The binder covers a mostly helical surface of the 50S ribosomal protein L29 domain protein, where charged side chains mingle with aromatic and aliphatic ones beside a short loop.

Target sequence: MVRSLKMRDVKELEELLSSYRFLKVEINDLKLRELEEQINLKDEIKKRERKIARIDNAIKSLNHKERLVINERYLEGMGRQSWKLISKSLFLSRTRCYELKVSALNKLNKII

Starting minibinder, 73 residues: SEEEEGEDLSLEEFYERMERLGYSEDFTRLYFEDEFGVDIEEAGPENNRARWRRHTREALADMEAENAEEAQQ

The predicted pose of the binder on its target:
Amino acid sequence: MVRSLKMRDVKELEELLSSYRFLKVEINDLKLRELEEQINLKDEIKKRERKIARIDNAIKSLNHKERLVINERYLEGMGRQSWKLISKSLFLSRTRCYELKVSALNKLNKII
Amino acid sequence: SEEEEGEDLSLEEFYERMERLGYSEDFTRLYFEDEFGVDIEEAGPENNRARWRRHTREALADMEAENAEEAQQ
């Protein structure tokens, strides 16, 4: 069965968002290696910085509640938080949190 | 807890199992449309049994994994 391009794009977007915190850690590690080993890793750093900049720019399109949900689900923590925990943290129903995630990802998918 | 492996759940039975895991019908409808790209009422077992079976199994497994990850945190 052929999948729609929209569904494939959303999964790639989720993977990119989930990598956000790891990209920051990797950049810090690469910068430390440059200093310690006196080697040039600027291309590797710039590739990761561009991914972060794309995410940061796209997030500007979201309203406040959408940003909170995206932060909790994708950008913060070593693993994404469950819908139950996000719901409790934001004082919103699980359904409302999921609605905000859908709305947010649709907006982000148009920009990234 | 492992979900029941019945070959085909009715829509009502699927909703009931999601509710047991803590997910309302409203949540389930949104989740199903978002994850699988089809209206849950159009995806029913009458229209495509193999796809319905796969999607309901995936949905239940995903929500069980959500609940298990919370318990480990």

At the outset, the binder's helix 2 lies along target R94 to V102, while helix 3 reaches target R73 and the stretch from R80 to L85. Each candidate is compared with the parent, the best design up to that point, and all mutations are in the binder. Every structure and outcome here comes from computational prediction of the interface, with nothing measured.

## Tyrosine at 27

What does F27Y do in helix 2? It underperforms the parent in silico by a wide margin. F27 rests against target R94, T95 and Y98, whereas the mutant cannot be placed reliably. The added hydroxyl may lack room or a hydrogen-bonding partner.

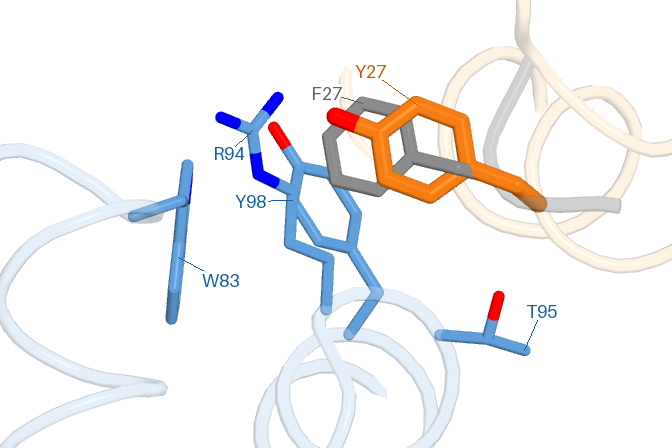
F27Y with target W83, R94, T95 and Y98, showing the old side chain in gray, the new in orange and target residues in blue. Dashes in these pictures mark polar contacts in a single prediction; the text counts only contacts that most of the models share.

## Histidine at 26

How does the neighboring D26H fare? This candidate underperforms in silico, and its binding geometry is uncertain. D26 only grazes target T95, so its contacts do not explain the loss.

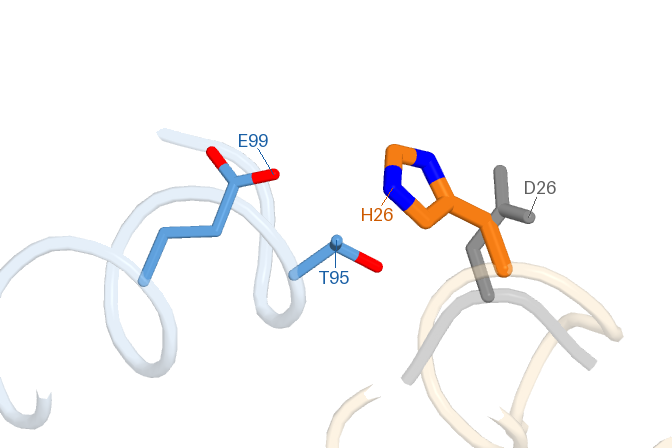
D26H with target T95 and E99.

## Isoleucine at 73

What happens with Q73I, at the binder's C-terminus? It underperforms in silico. Q73 brushes target R80 and L85, and the mutant has no dependable placement. A polar side chain may suit this chain end better, though such faint contacts are thin evidence.

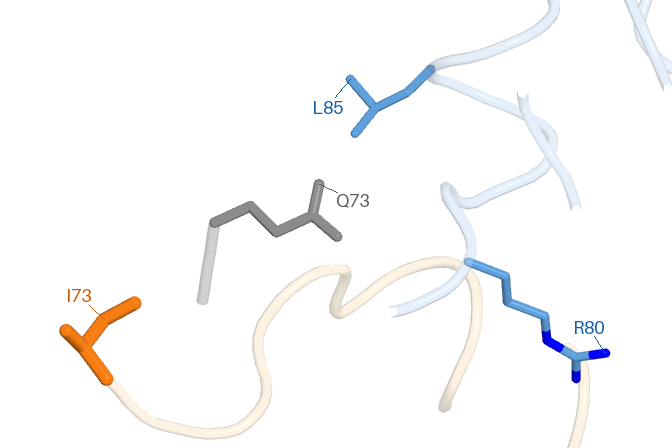
Q73I overlaid on the parent's pose, with target R80 and L85.

## Glutamine at 27

Does F27Q suit helix 2? In silico it underperforms badly, leaving the complex poorly defined. Glutamine replaces the flat, nonpolar ring that meets target R94, T95 and Y98 with a flexible amide. Like tyrosine, it brings polarity to a spot that seems to disfavor it.

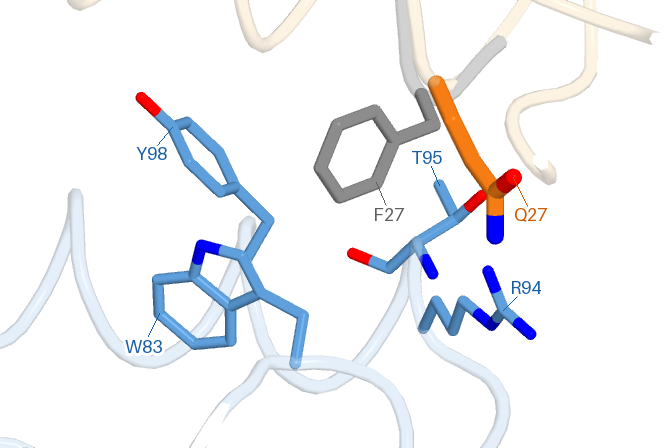
F27Q overlaid on the parent's pose, with target W83, R94, T95 and Y98.

## Asparagine at 31

What about Y31N, one helical turn along? The candidate underperforms its parent in silico. Y31 leans against target Y98, while the mutant settles into no clear arrangement. Asparagine is probably too short and polar to replace that ring contact.

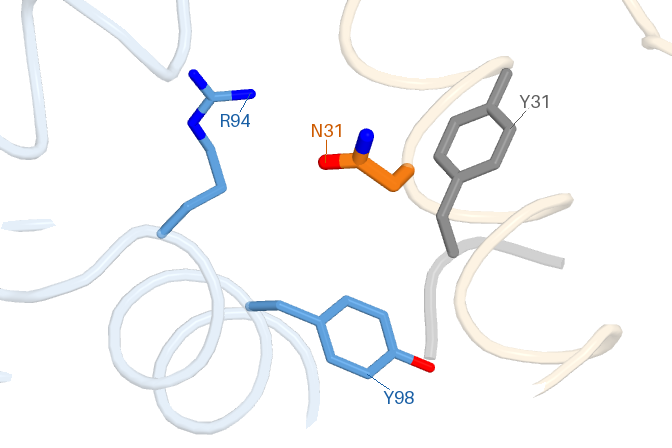
Y31N with target R94 and Y98.

## Alanine at 34

How does D34A compare? It outperforms the parent in silico and is carried forward. D34 lies against target Y98 and V102, hydrogen-bonds to Y98 and forms a salt bridge with K101; alanine merely skims Y98 and V102. However, binder E35 takes over the bonds to Y98 and K101, suggesting that either acid can fill this role. Binder Q73 also settles against target L85, while binder S24 loses its hydrogen bond to target T95.

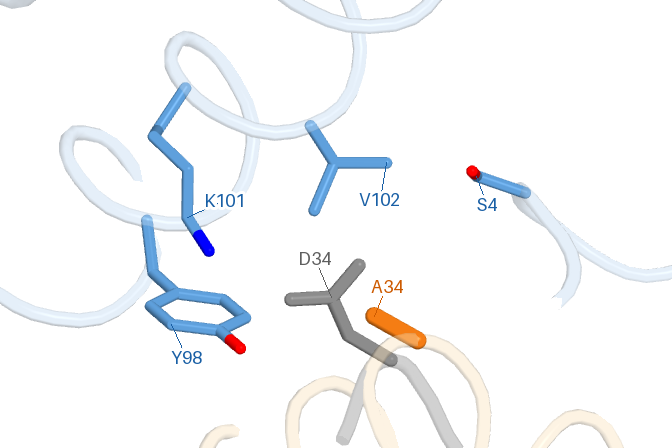
D34A with target S4, Y98, K101 and V102.

## Tyrosine at 27, with A34

What does F27Y do in this new parent? It again underperforms heavily in silico. F27 here contacts target R94 and Y98, and the mutant gives no trustworthy complex. The apparent intolerance of the hydroxyl holds in both backgrounds.

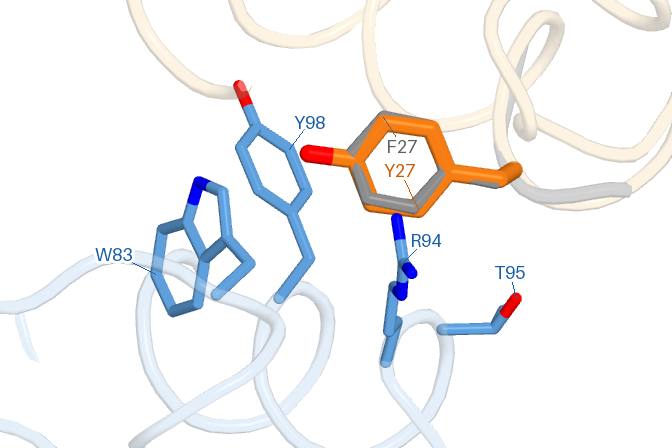
F27Y overlaid on the parent's pose, with target W83, R94, T95 and Y98.

## Tyrosine at 22

How does G22Y behave in the loop before helix 2? The result is a large underperformance in silico, with the binder's position unresolved. G22 only just reaches target R94. Glycine permits backbone angles that other residues resist, so the loop's shape may depend on it.

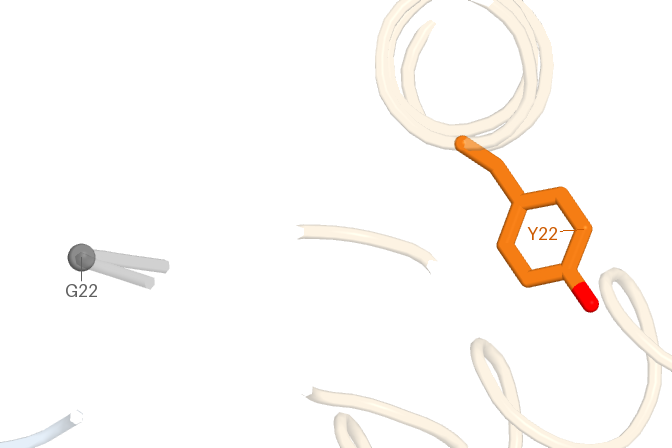
G22Y overlaid on the parent's pose, with no target residue close enough to draw.

## Proline at 34

What follows from A34P? The candidate underperforms severely in silico. Alanine's light touch on target Y98 and V102 gives way to an uncertain complex. Proline lacks the backbone NH needed for helical hydrogen bonding and probably distorts helix 2.

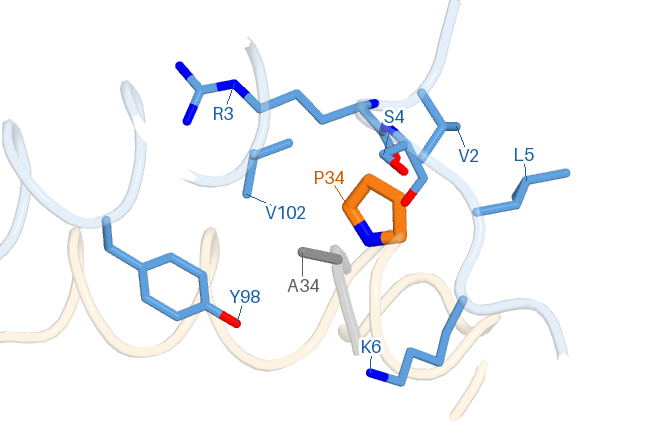
A34P overlaid on the parent's pose, with target V2 through K6, Y98 and V102.

## Threonine at 34

And A34T? It underperforms in silico, though less steeply than proline. Threonine presses against target Y98, where alanine skims both Y98 and V102. Binder Y23 and S24 gain hydrogen bonds to target R94 and T95 respectively, but binder E66 loses its salt bridge to target R80. These mixed changes leave the cause open; threonine's branched side chain may fit the helix poorly.

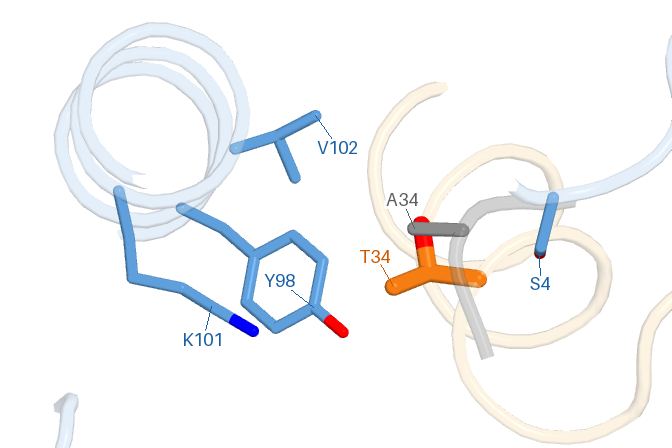
A34T with target S4, Y98, K101 and V102.

## Valine at 35

What is the effect of E35V? In silico, this candidate underperforms by a long way and cannot be positioned with confidence. The parent's E35 hydrogen-bonds to target Y98 and pairs with K101. Valine can do neither, and with alanine at 34, no neighboring acid is likely to step in.

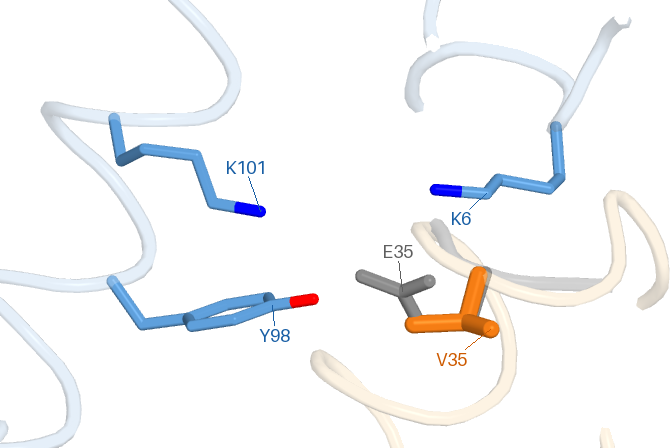
E35V overlaid on the parent's pose, with target K6, Y98 and K101.

## Lysine at 27

How does F27K perform? It underperforms drastically in silico, with no reliable model of the complex. The ring against target R94 and Y98 is gone, and a positive charge beside R94 may add repulsion. Every substitution tried here points to a need for a nonpolar ring.

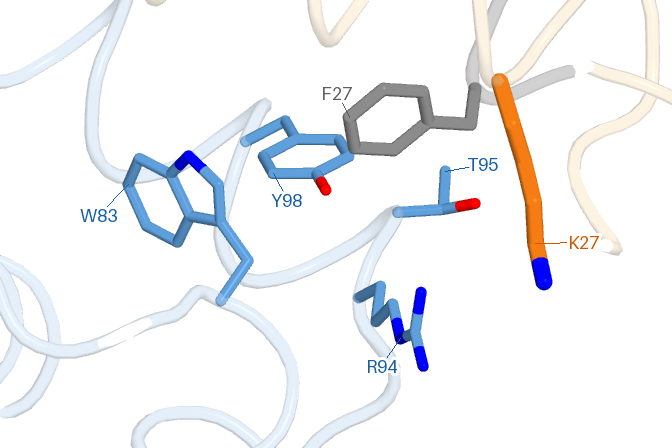
F27K with target W83, R94, T95 and Y98.

## Methionine at 69

What does E69M bring to helix 3? It outperforms in silico and becomes the parent. E69 scarcely meets target R80, whereas methionine lies along both R80 and S82. Binder Q73 gains a hydrogen bond to target S82, although binder E66 gives up its salt bridge to R80. Arginine has a hydrocarbon stem, which a flexible, nonpolar side chain plausibly covers better than glutamate does.

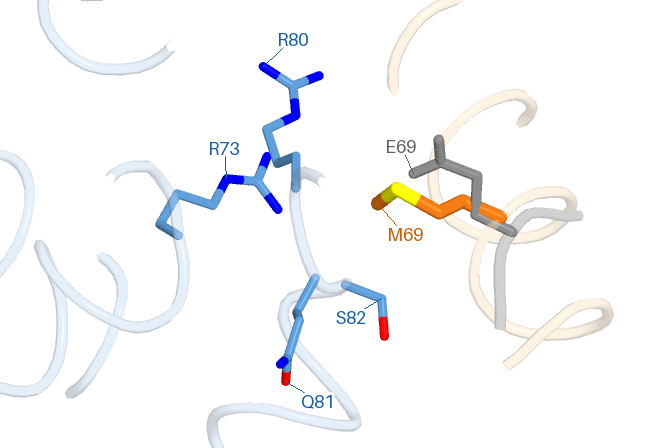
E69M with target R73, R80, Q81 and S82.

## Leucine at 24

Where does S24L leave the design? It underperforms sharply in silico, and its docking is in doubt. S24 makes only glancing contact with target T95, too little to explain the drop. Sitting just before helix 2, serine may cap that helix in a way leucine cannot.

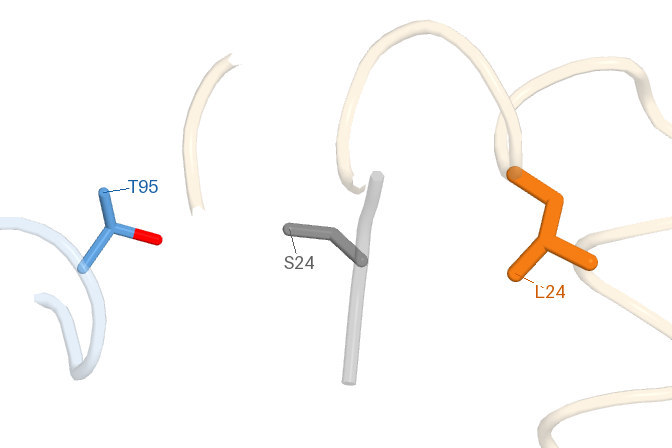
S24L overlaid on the parent's pose, with target T95.

## Positions 27, 30 and 69

What comes of F27Y/L30E/M69E? The combination greatly underperforms in silico, yielding no credible placement. In the parent, F27 meets target R94 and Y98, L30 meets Y98 and E99, and M69 meets R80 and S82. Glutamate at 30 could repel target E99, but F27Y is already costly alone and M69E undoes a gain, so the blame cannot be divided.

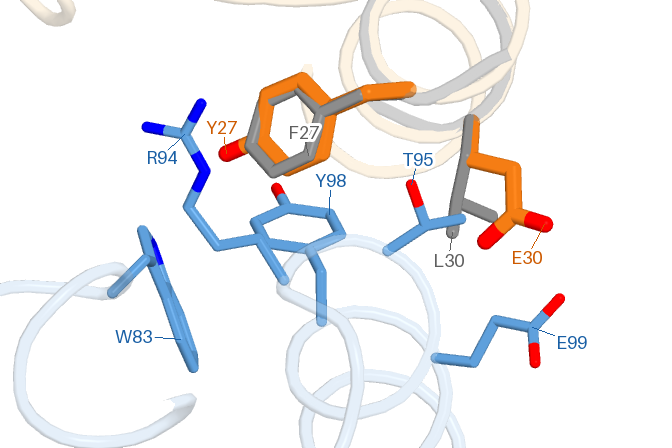
L30E and F27Y overlaid on the parent's pose, with target W83, R94, T95, Y98 and E99.

## Valine at 30

How does L30V fare on its own? This candidate outperforms in silico and is the next parent. Leucine sits against target Y98 and E99; valine sits against T95 and E99. Binder F27 now also contacts target T95 and hydrogen-bonds to it through the backbone. The shorter nonpolar side chain may let helix 2 nestle closer.

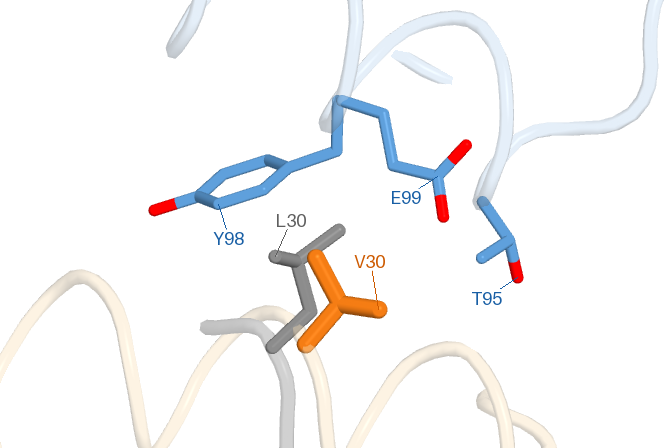
L30V with target T95, Y98 and E99.

## Positions 31, 34 and 35

What does Y31F/A34D/E35R do? Together these mutations outperform the parent in silico, and all are kept. F31 preserves the ring contact with target Y98. Where alanine touches only target V102, D34 contacts Y98 and V102, hydrogen-bonds to Y98 and pairs with K101. R35 drops glutamate's hydrogen bond to Y98 and grazes target M7, while binder V30 gains contact with Y98.

No single mutation can be credited. Still, the acid's role appears to pass back to position 34, which would explain why E35 is dispensable here.

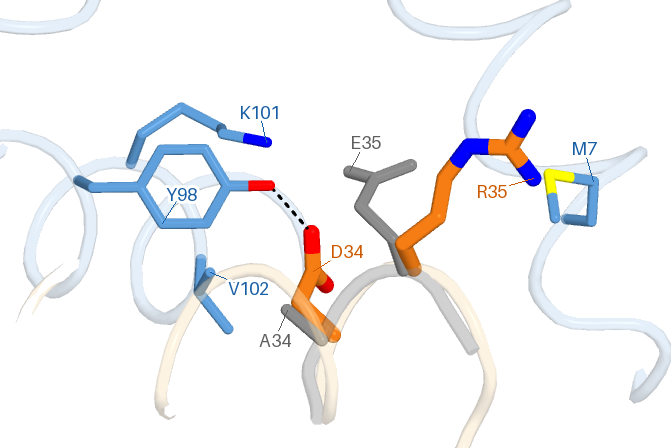
A34D and E35R with target M7, Y98, K101 and V102.

## Positions 23, 69 and 70

How does Y23E/M69T/E70F turn out? It underperforms the parent substantially in silico. E23 forms a salt bridge with target R94, which tyrosine hardly reaches. But T69 holds no lasting contact where methionine covers target R80 and S82, and F70 keeps glutamate's contact with S82 while losing K84. Binder E66 also stops resting against target W83. The losses along helix 3 seem to outweigh the new salt bridge, though no mutation is isolated.

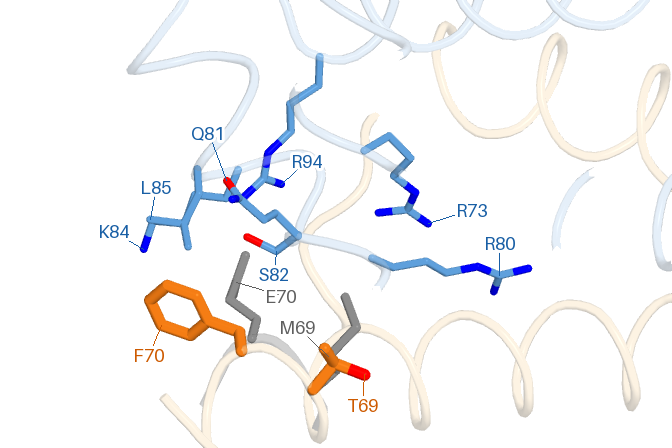
E70F and M69T with target R73, R80, Q81, S82, K84, L85 and R94.

## What the target asks of a binder

The best design carries L30V/Y31F/E35R/E69M, with D34 restored. It far outperforms the starting design in silico, and its interface is confidently predicted.

Final sequence: SEEEEGEDLSLEEFYERMERLGYSEDFTRVFFEDRFGVDIEEAGPENNRARWRRHTREALADMEAENAMEAQQ

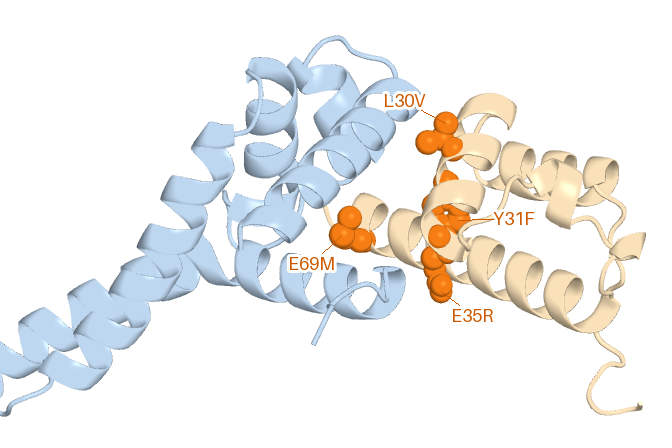
The whole final complex, with the target in pale blue, the binder in pale orange and side chains that differ from the start as orange spheres.

On helix 2, the predictions favor phenylalanine at 27, set among target W83, R94, T95 and Y98. They also favor a compact nonpolar residue at 30 and an aromatic ring at 31, both against target Y98. An acid at 34 or 35 serves target Y98 and K101, and one appears to be enough. The preceding loop does best with glycine at 22, whose backbone hydrogen-bonds to target R94, and serine at 24.

On helix 3, the predictions favor methionine at 69 across target R80 and S82. Binder E66, never mutated, pairs with target R73 and hydrogen-bonds to the backbone of W83, while binder E70 lies against target S82 and K84. Binder Q73 adds hydrogen bonds to the target's R80 to S82 loop.

The predictions argue against polar or charged groups at 27, a small polar residue at 31, proline or threonine at 34, bulk at 22 or 24, histidine at 26, isoleucine at 73, and leaving both 34 and 35 without an acid.